# Shaping a nanobody against a DUF1652 protein

The target is a DUF1652 domain-containing protein, possibly just one domain of it. Its binding site combines a strand available for backbone pairing with a neighboring helical surface.

Target sequence: MDTLTKAEIETALSARLPKCAVKCALNPDGSLSVTVTAHGMDQFTIANINRAHYHGVSGINRLVREIREEMVIARQSFWLSSVG

The binder is a nanobody that starts as: QVQLVESGGGVVQPGRSLRLSCAASGFISSNSIMGWYRQAPGKQRELVASIDIDDGSINYADSVKGRFTISRDNSKNTMYLQMNSLKPEDTAVYYCAKITRFLDGIIFYWGQGTQVTVSS

Predicted structure:
Amino acid sequence: MDTLTKAEIETALSARLPKCAVKCALNPDGSLSVTVTAHGMDQFTIANINRAHYHGVSGINRLVREIREEMVIARQSFWLSSVG
Amino acid sequence: QVQLVESGGGVVQPGRSLRLSCAASGFISSNSIMGWYRQAPGKQRELVASIDIDDGSINYADSVKGRFTISRDNSKNTMYLQMNSLKPEDTAVYYCAKITRFLDGIIFYWGQGTQVTVSS
């Protein structure tokens, strides 16, 4: 994704996260911010993603895995606190 | 299922005060910052005030220094923003945020927002 446009990254992430609304922003320093809206959790923004660490299609797939892992952790934390 | 819930917004005249509350349901880890951001229509979200959960360090945007006060009640897992001497330029949706690490970067969790409108 290091060579993709904002729109191309947004499309690729949205396709791999079909139950989520995904919005991307390119920051002035060239880093990426990704905002995710998913049912049952707070909207979140992953800021200042270094695109040099995410190359091509495998970079997109890696970022998707990391986002999914964060969503799992966030949902588990909610349940643990609710049980209390 | 929302973990951050803002309240206290409304419509007020210039010079008046409002107090915003953010109730957090869920665990807030020791490596977190809690904060208030605001977004006016057509603008990016901007920092208003933040508090570091570990050491209590507080930061304010220059535009609100001396007028706004952030505080936290640890026993109730609630954060507050006291907004005094409100101006029309403070009009925005105010978001509670939890900020924490994500790999080498940061992640923001946002509440749903509460509208503050300052108009004569």
């Amino acid at each position: 994704m290091d060579t993709l446009t904002k729109a191309e990254i947004e499309t690729a992430l949205s396709a791999r996260l079909p139950k989520c609304a995904v919005k991307c922003a390119l920051n002035p320093d060239g880093s990426l911010s990704v905002t995710v809206t998913a049912h049952g959790m707070d909207q979140f923004t992953i800021a200042n993603i270094n695109r040099a660490h995410y190359h091509g299609v495998s970079g997109i797939n890696r970022l998707v895995r990391e986002i999914r892992e964060e969503m799992v952790i966030a949902r588990q934390s909610f349940w643990l606190s609710s049980v209390g | 299922q929302v973990q951050l819930v803002e309240s206290g917004g409304g419509v007020v005249q210039p010079g008046r005060s409002l107090r915003l509350s953010c109730a957090a349901s869920g665990f807030i880890s020791s490596n977190s910052i809690m904060g208030w951001y605001r977004q006016a229509p057509g603008k990016q979200r901007e920092l208003v005030a933040s508090i570091d959960i570990d050491d209590g360090s507080i930061n304010y945007a220059d535009s609100v220094k001396g007028r706004f006060t952030i505080s936290r009640d640890n026993s109730k897992n609630t954060m507050y923003l006291q907004m005094n001497s409100l101006k029309p330029e403070d009009t925005a949706v105010y978001y509670c945020a939890k900020i924490t690490r994500f790999l080498d970067g940061i992640i923001f969790y946002w509440g749903q927002g509460t509208q503050v409108t300052v108009s004569s």

Every structure and every change in binding described here is a prediction, with no measurement behind it.

At the start, the binder's CDR3 loop and adjoining framework pair with the backbone of target Q43, T45 and A47, while CDR3 side chains reach the helix bearing target E66, E70 and A74. Each trial mutates the working design, the best binder so far, and is compared with it.

## Along the target's strand

Trial 1 is G26I+F108Y+Y109W. In CDR1, G26 grazes target S81. Binder F108 lies against target T45 and A47, and Y109 rests on target F44 and A74 while hydrogen bonding to E70. Predicted binding goes up, and this becomes the working design. W109 trades the hydrogen bond for contact with target M41 and D42, Y108 keeps the old contacts, and I26 stays peripheral. The broader tryptophan ring may help, though no single mutation can take the credit.

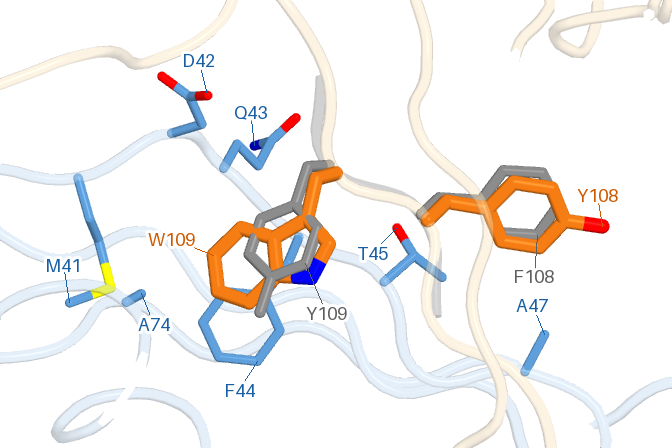
Y109W and F108Y near target M41, D42, F44 and T45, with old side chains in gray, new ones in orange and target residues in blue. Each close-up shows one of several predicted models, with close polar atoms joined by dashes; the description keeps to bonds found in a majority of the models.

Trial 2, I33V+D104G+W109Y, returns that tryptophan to tyrosine. Binder I33 has no steady contact, and D104 brushes target N50 and H53. The variant is predicted to be a worse binder than the working design. Y109 regains its bond to target E70 but leaves M41 and D42, while V33 and G104 make no lasting contact. The cost could lie in lost packing or altered loop shape.

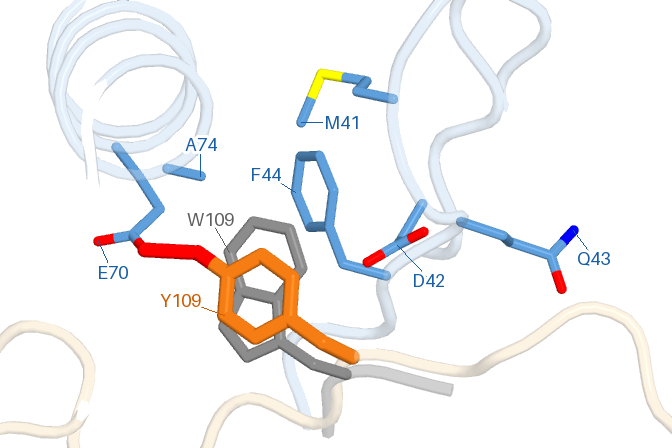
W109Y beside target M41, D42, F44, E70 and A74.

Trial 3 is I107V+W109V. Binder I107 sits among target F44, I46 and E70, and W109 covers target M41, D42, F44 and A74. Swap in both valines and the binder is expected to end up far weaker. No reliable bound structure emerges, perhaps because the smaller side chains leave too much space around target F44.

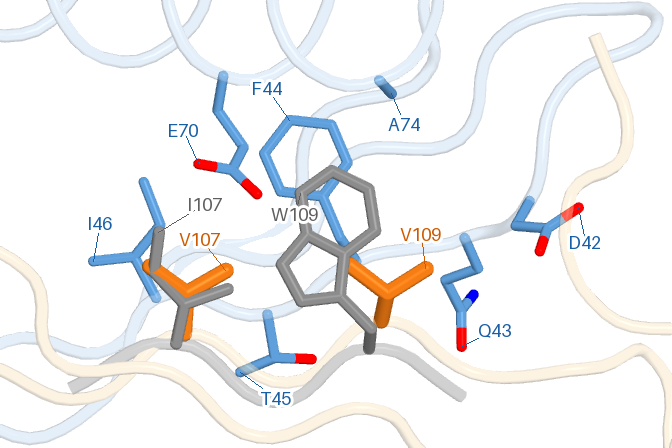
W109V and I107V with target F44, I46, E70 and A74.

Trial 4 is G105S+I106L. Binder G105 skims target A47 and N48, and I106 pairs with the backbone of target A47. Computed binding rises, and both mutations carry forward. S105 adds a hydrogen bond to that backbone and L106 preserves the pairing, although Y108 loses its packing against target T45. Serine may help through the new bond or by being less flexible than glycine, but leucine could also contribute.

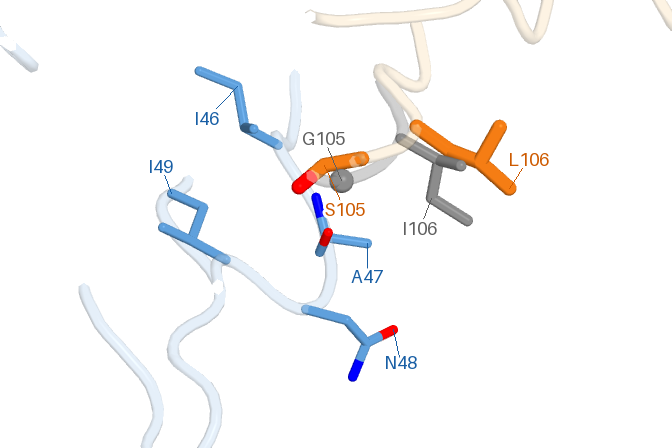
I106L and G105S alongside target I46, A47, N48 and I49.

## Facing the helix

Trial 5 is F102N+I107V. Binder F102 nestles against target I46, L63, E66 and E70, with I107 nearby on target F44, I46 and E70. This variant is modelled as a worse binder. N102 hydrogen bonds to target E70, V107 touches only that same residue, and binder L103 loses target E66. A polar bond seems a poor exchange for so much nonpolar packing.

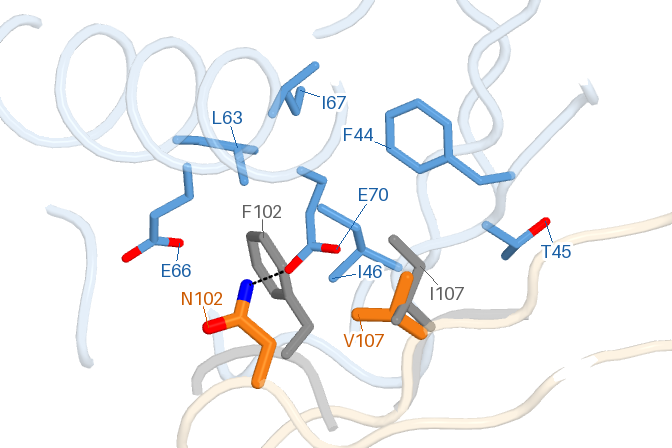
F102N and I107V among target F44, I46, L63, E66 and E70.

Trial 6 is L103G+W109Y. Binder L103 leans on target E66, while W109 still spans target M41, D42, F44 and A74. Make these swaps and the predicted binding is stronger, giving a new working design. G103 has no steady contact, and Y109 keeps target F44 and A74 while bonding to E70 again. Since W109Y also appeared in the unsuccessful trial 2, context evidently matters. Glycine may let the loop settle more comfortably.

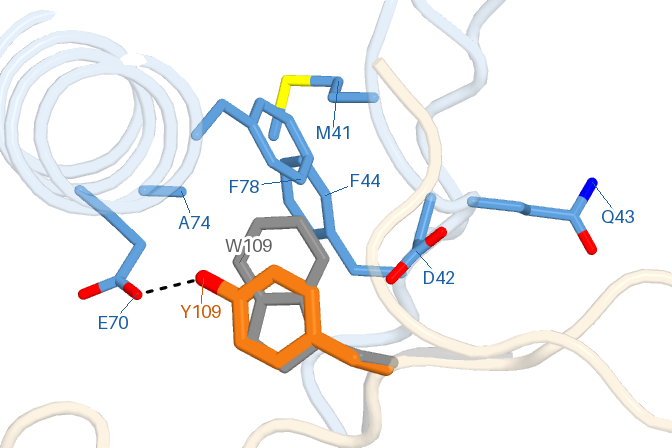
W109Y near target D42, F44, E70, A74 and F78.

## The paired backbones and their side chains

Trial 7 is L106Y+Y108E. Binder L106 pairs with target A47, and Y108 pairs with target T45 while resting on A47. Predicted binding falls sharply. The backbone bonds survive and Y106 lies against target A47 and N48, but the binder shifts. Despite new contacts elsewhere, its F102 loses target L63 and I67, and its Q1 loses a backbone bond to target G40. That displacement may outweigh the gains.

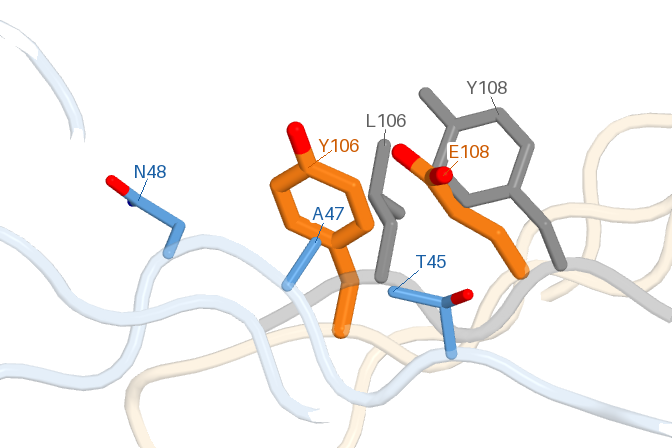
L106Y and Y108E against target T45, A47 and N48.

Trial 8 is I26G+I107V+Y108A. Binder I26 lightly touches target S77, F78 and S81, I107 bridges strand and helix, and Y108 covers target A47. The variant is predicted to be a far worse binder. It docks differently, with V107 on target T45, A108 on target F44 and paired with T45 and A47, and G26 out of steady contact. The larger side chains may help hold the strands in register.

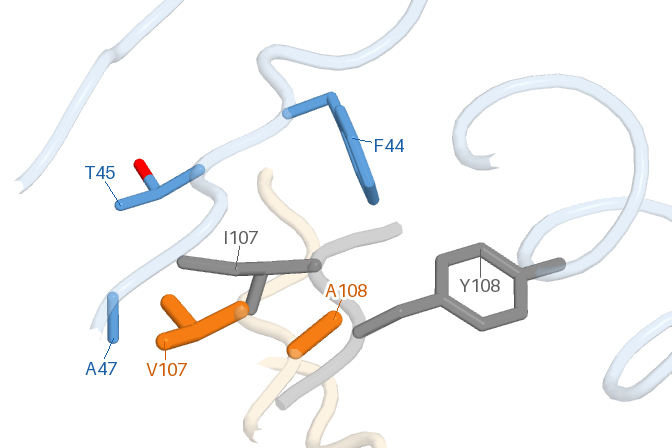
Y108A and I107V with target F44, T45 and A47, the old binder overlaid on the new pose.

Trial 9, I26L+Y109R, changes the peripheral I26 and the tyrosine that contacts target F44, A74 and E70. With these in place, the binder is expected to be weaker. L26 remains marginal. R109 forms a salt bridge with target E70 and meets D42, but gives up F44 and A74, while binder F102 loses target I67. Charge pairing apparently does not replace the ring's packing.

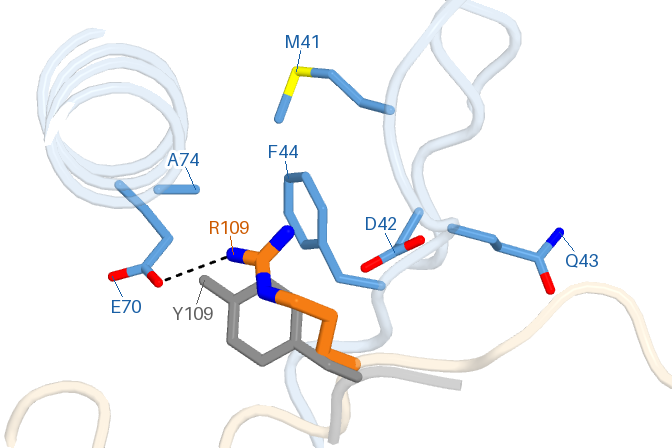
Y109R beside target D42, F44, E70 and A74.

## Between strand and helix

Trial 10 is F102L+Y108I. In the working design, F102 contacts target I46, L63, E66, I67 and E70, and Y108 rests on target A47. Modelled binding drops steeply. L102 reaches only target I46, and I108 retains just its backbone bond. Binder I107 also loses target I46, and Y109 loses target A74. Being hydrophobic seems insufficient without the reach and shape of the rings.

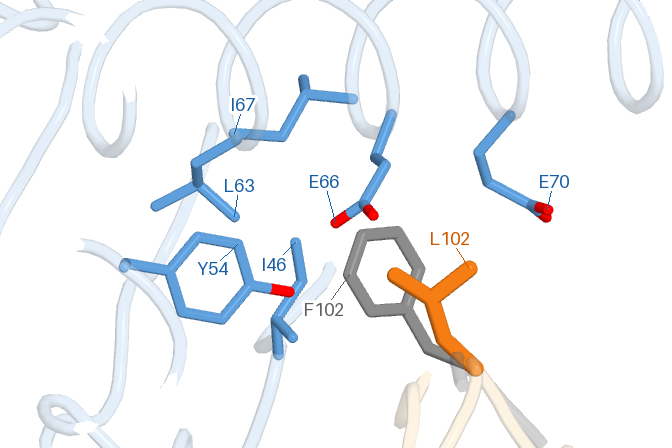
F102L among target I46, L63, E66, I67 and E70.

Trial 11, I26G+F102Y, removes the side chain near target S77, F78 and S81 and adds a hydroxyl to the ring between strand and helix. The result is a much worse predicted binder. Y102 keeps target I46 and bonds to the backbone of E66 but loses its helix packing, and G26 has no steady contact. The hydroxyl may pull the ring out of place to find a polar partner.

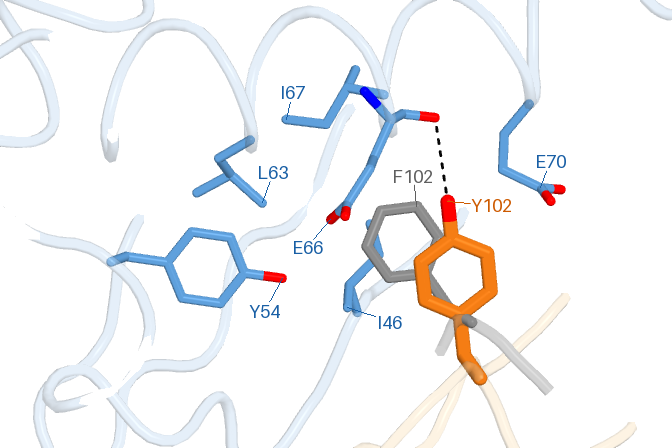
F102Y with target I46, L63, E66, I67 and E70.

Trial 12 is F102I+S105M. Binder F102 spans strand and helix, while S105 now only brushes target I46 through I49. Swap in this pair and computed binding ends up far weaker. M105 settles against target I46 and I49, but I102 merely grazes target E70. A short, branched side chain probably cannot fill the space the ring leaves.

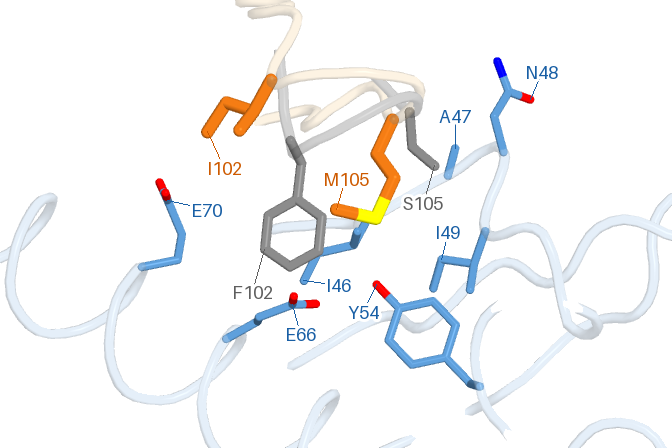
F102I and S105M near target I46, I49, E66 and E70.

Trial 13, F102Y+D104S, changes the same ring along with an aspartate that just reaches target H53. This variant is predicted to bind far worse than the working design. Y102 again bonds to the backbone of target E66, keeping I46 and E70 but losing L63 and I67, and S104 makes no lasting contact. Large losses with different companion mutations point toward the tyrosine, although it is never tested alone.

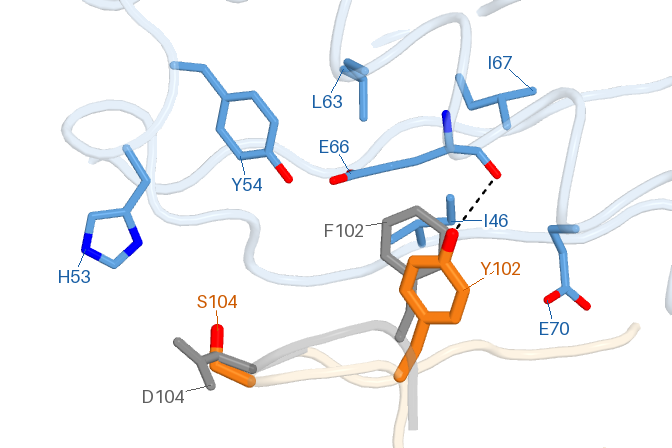
F102Y and D104S beside target I46, H53, L63, E66 and E70.

## Around target I46 and E66

Trial 14 is S105K+Y108I+Y109W. Binder S105 skims target I46 through I49, Y108 covers target A47, and Y109 contacts target F44, A74 and E70. Predicted binding goes down. K105 meets target I46 and I49, hydrogen bonds to Y54 and forms a salt bridge with E66, but sits near the target's positively charged R62. W109 broadens its contacts, while I108 loses target A47. Binder F102 comes away from target I46, L63 and I67, suggesting that lysine competes for its space.

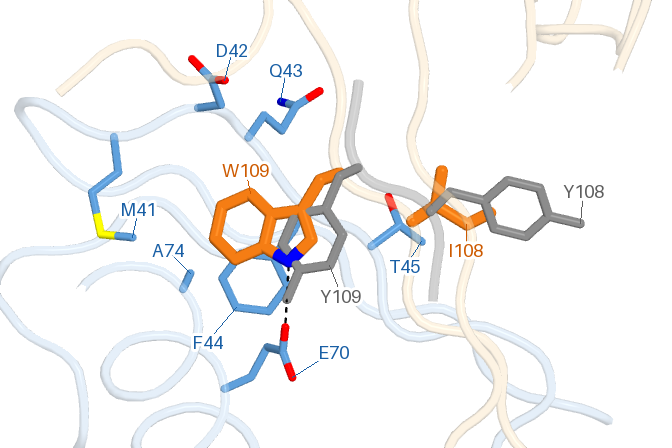
Y109W and Y108I along target M41, D42, F44, T45 and E70.

Trial 15, S105F+Y108L, replaces the same lightly engaged serine and the tyrosine over target A47. The variant is modelled as a far worse binder. L108 stays paired with target T45 and leans against it. F105 takes up target I46 and E66, while binder F102 loses both, along with target L63. Again, a bulky residue at 105 appears to crowd F102.

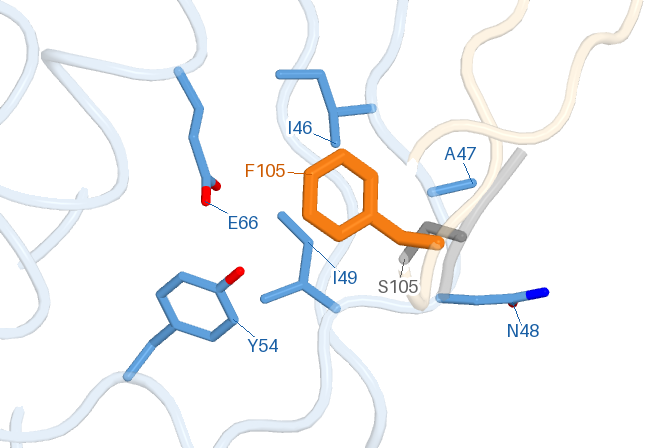
S105F near target I46, I49, Y54 and E66.

Trial 16 is M34V+F102D. Binder M34 has no steady target contact, whereas F102 lies between target I46 and the helix. Put these in and the binder is expected to be much weaker. Its placement is too uncertain to assign contacts. Aspartate would bring negative charge to a nonpolar patch flanked by target E66 and E70, a plausible penalty, though M34V might also disturb the nanobody itself.

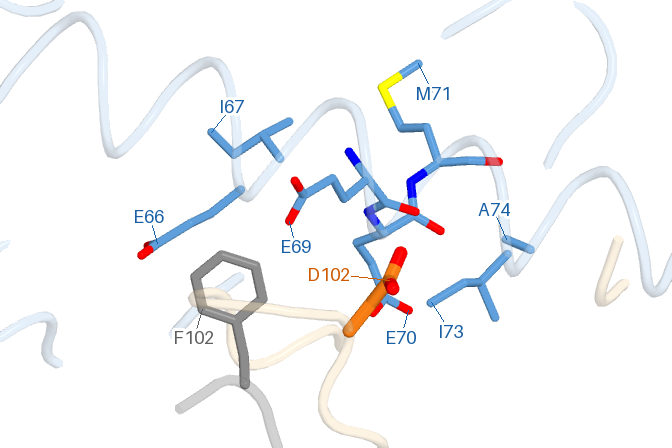
F102D near target E66, I67 and E70, the variant overlaid on the earlier design's pose.

Trial 17, F102H+L106V+Y108N, alters the helix-facing ring and the residues paired with target A47 and T45. Computed binding falls a long way, with no dependable bound structure. Contacts therefore cannot explain the result, but smaller or more polar side chains would offer less hydrophobic surface.

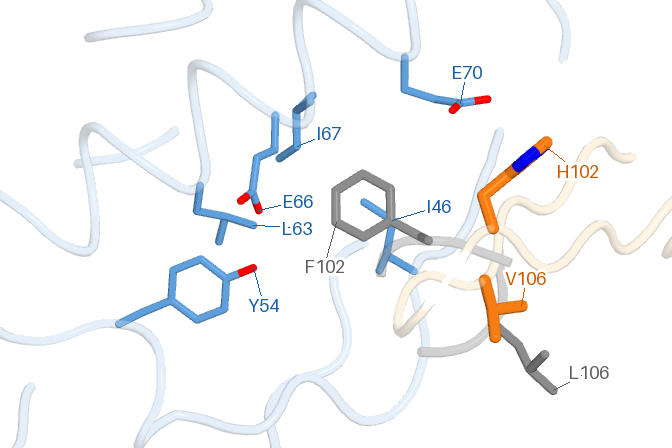
F102H and L106V near target I46, L63, E66 and E70, the variant overlaid on the earlier design's pose.

## The whole interface

The best design comes from trial 6 and is predicted to bind far better than the start, with a confidently modelled interface. It carries G26I+L103G+G105S+I106L+F108Y, with position 109 back at tyrosine.

Its sequence is: QVQLVESGGGVVQPGRSLRLSCAASIFISSNSIMGWYRQAPGKQRELVASIDIDDGSINYADSVKGRFTISRDNSKNTMYLQMNSLKPEDTAVYYCAKITRFGDSLIYYWGQGTQVTVSS

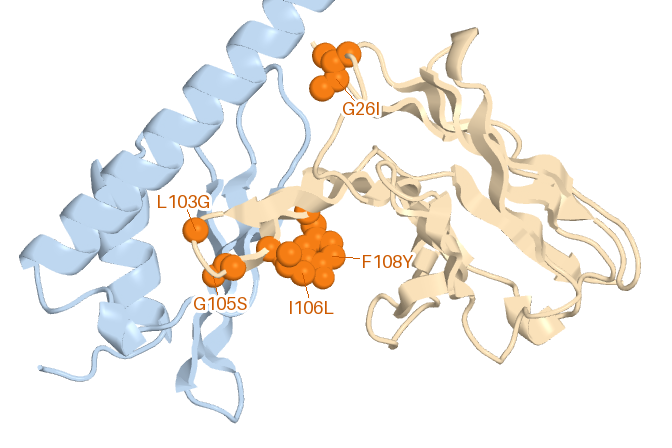
The final complex, with the target in pale blue, the binder in pale orange and side chains that differ from the start as orange spheres.

Because mutations always came in groups, preferences at single positions are inferences. The predictions favor a binder whose residues 106, 108 and 110 pair with the backbone of target A47, T45 and Q43, supported by framework bonds from its N-terminus to target G40 and D42. On that base, they favor phenylalanine at 102 reaching target I46, L63 and I67, isoleucine at 107 between strand and helix, and an aromatic ring at 108. Position 109 suits an aromatic over target F44 and A74, where tyrosine also bonds to E70.

Within the binder's loop, glycine at 103, serine at 105 and leucine at 106 fit this arrangement. The predictions argue against bulk at 105, smaller side chains at 107 through 109, and any new contact, even a salt bridge, that comes at the expense of F102's packing.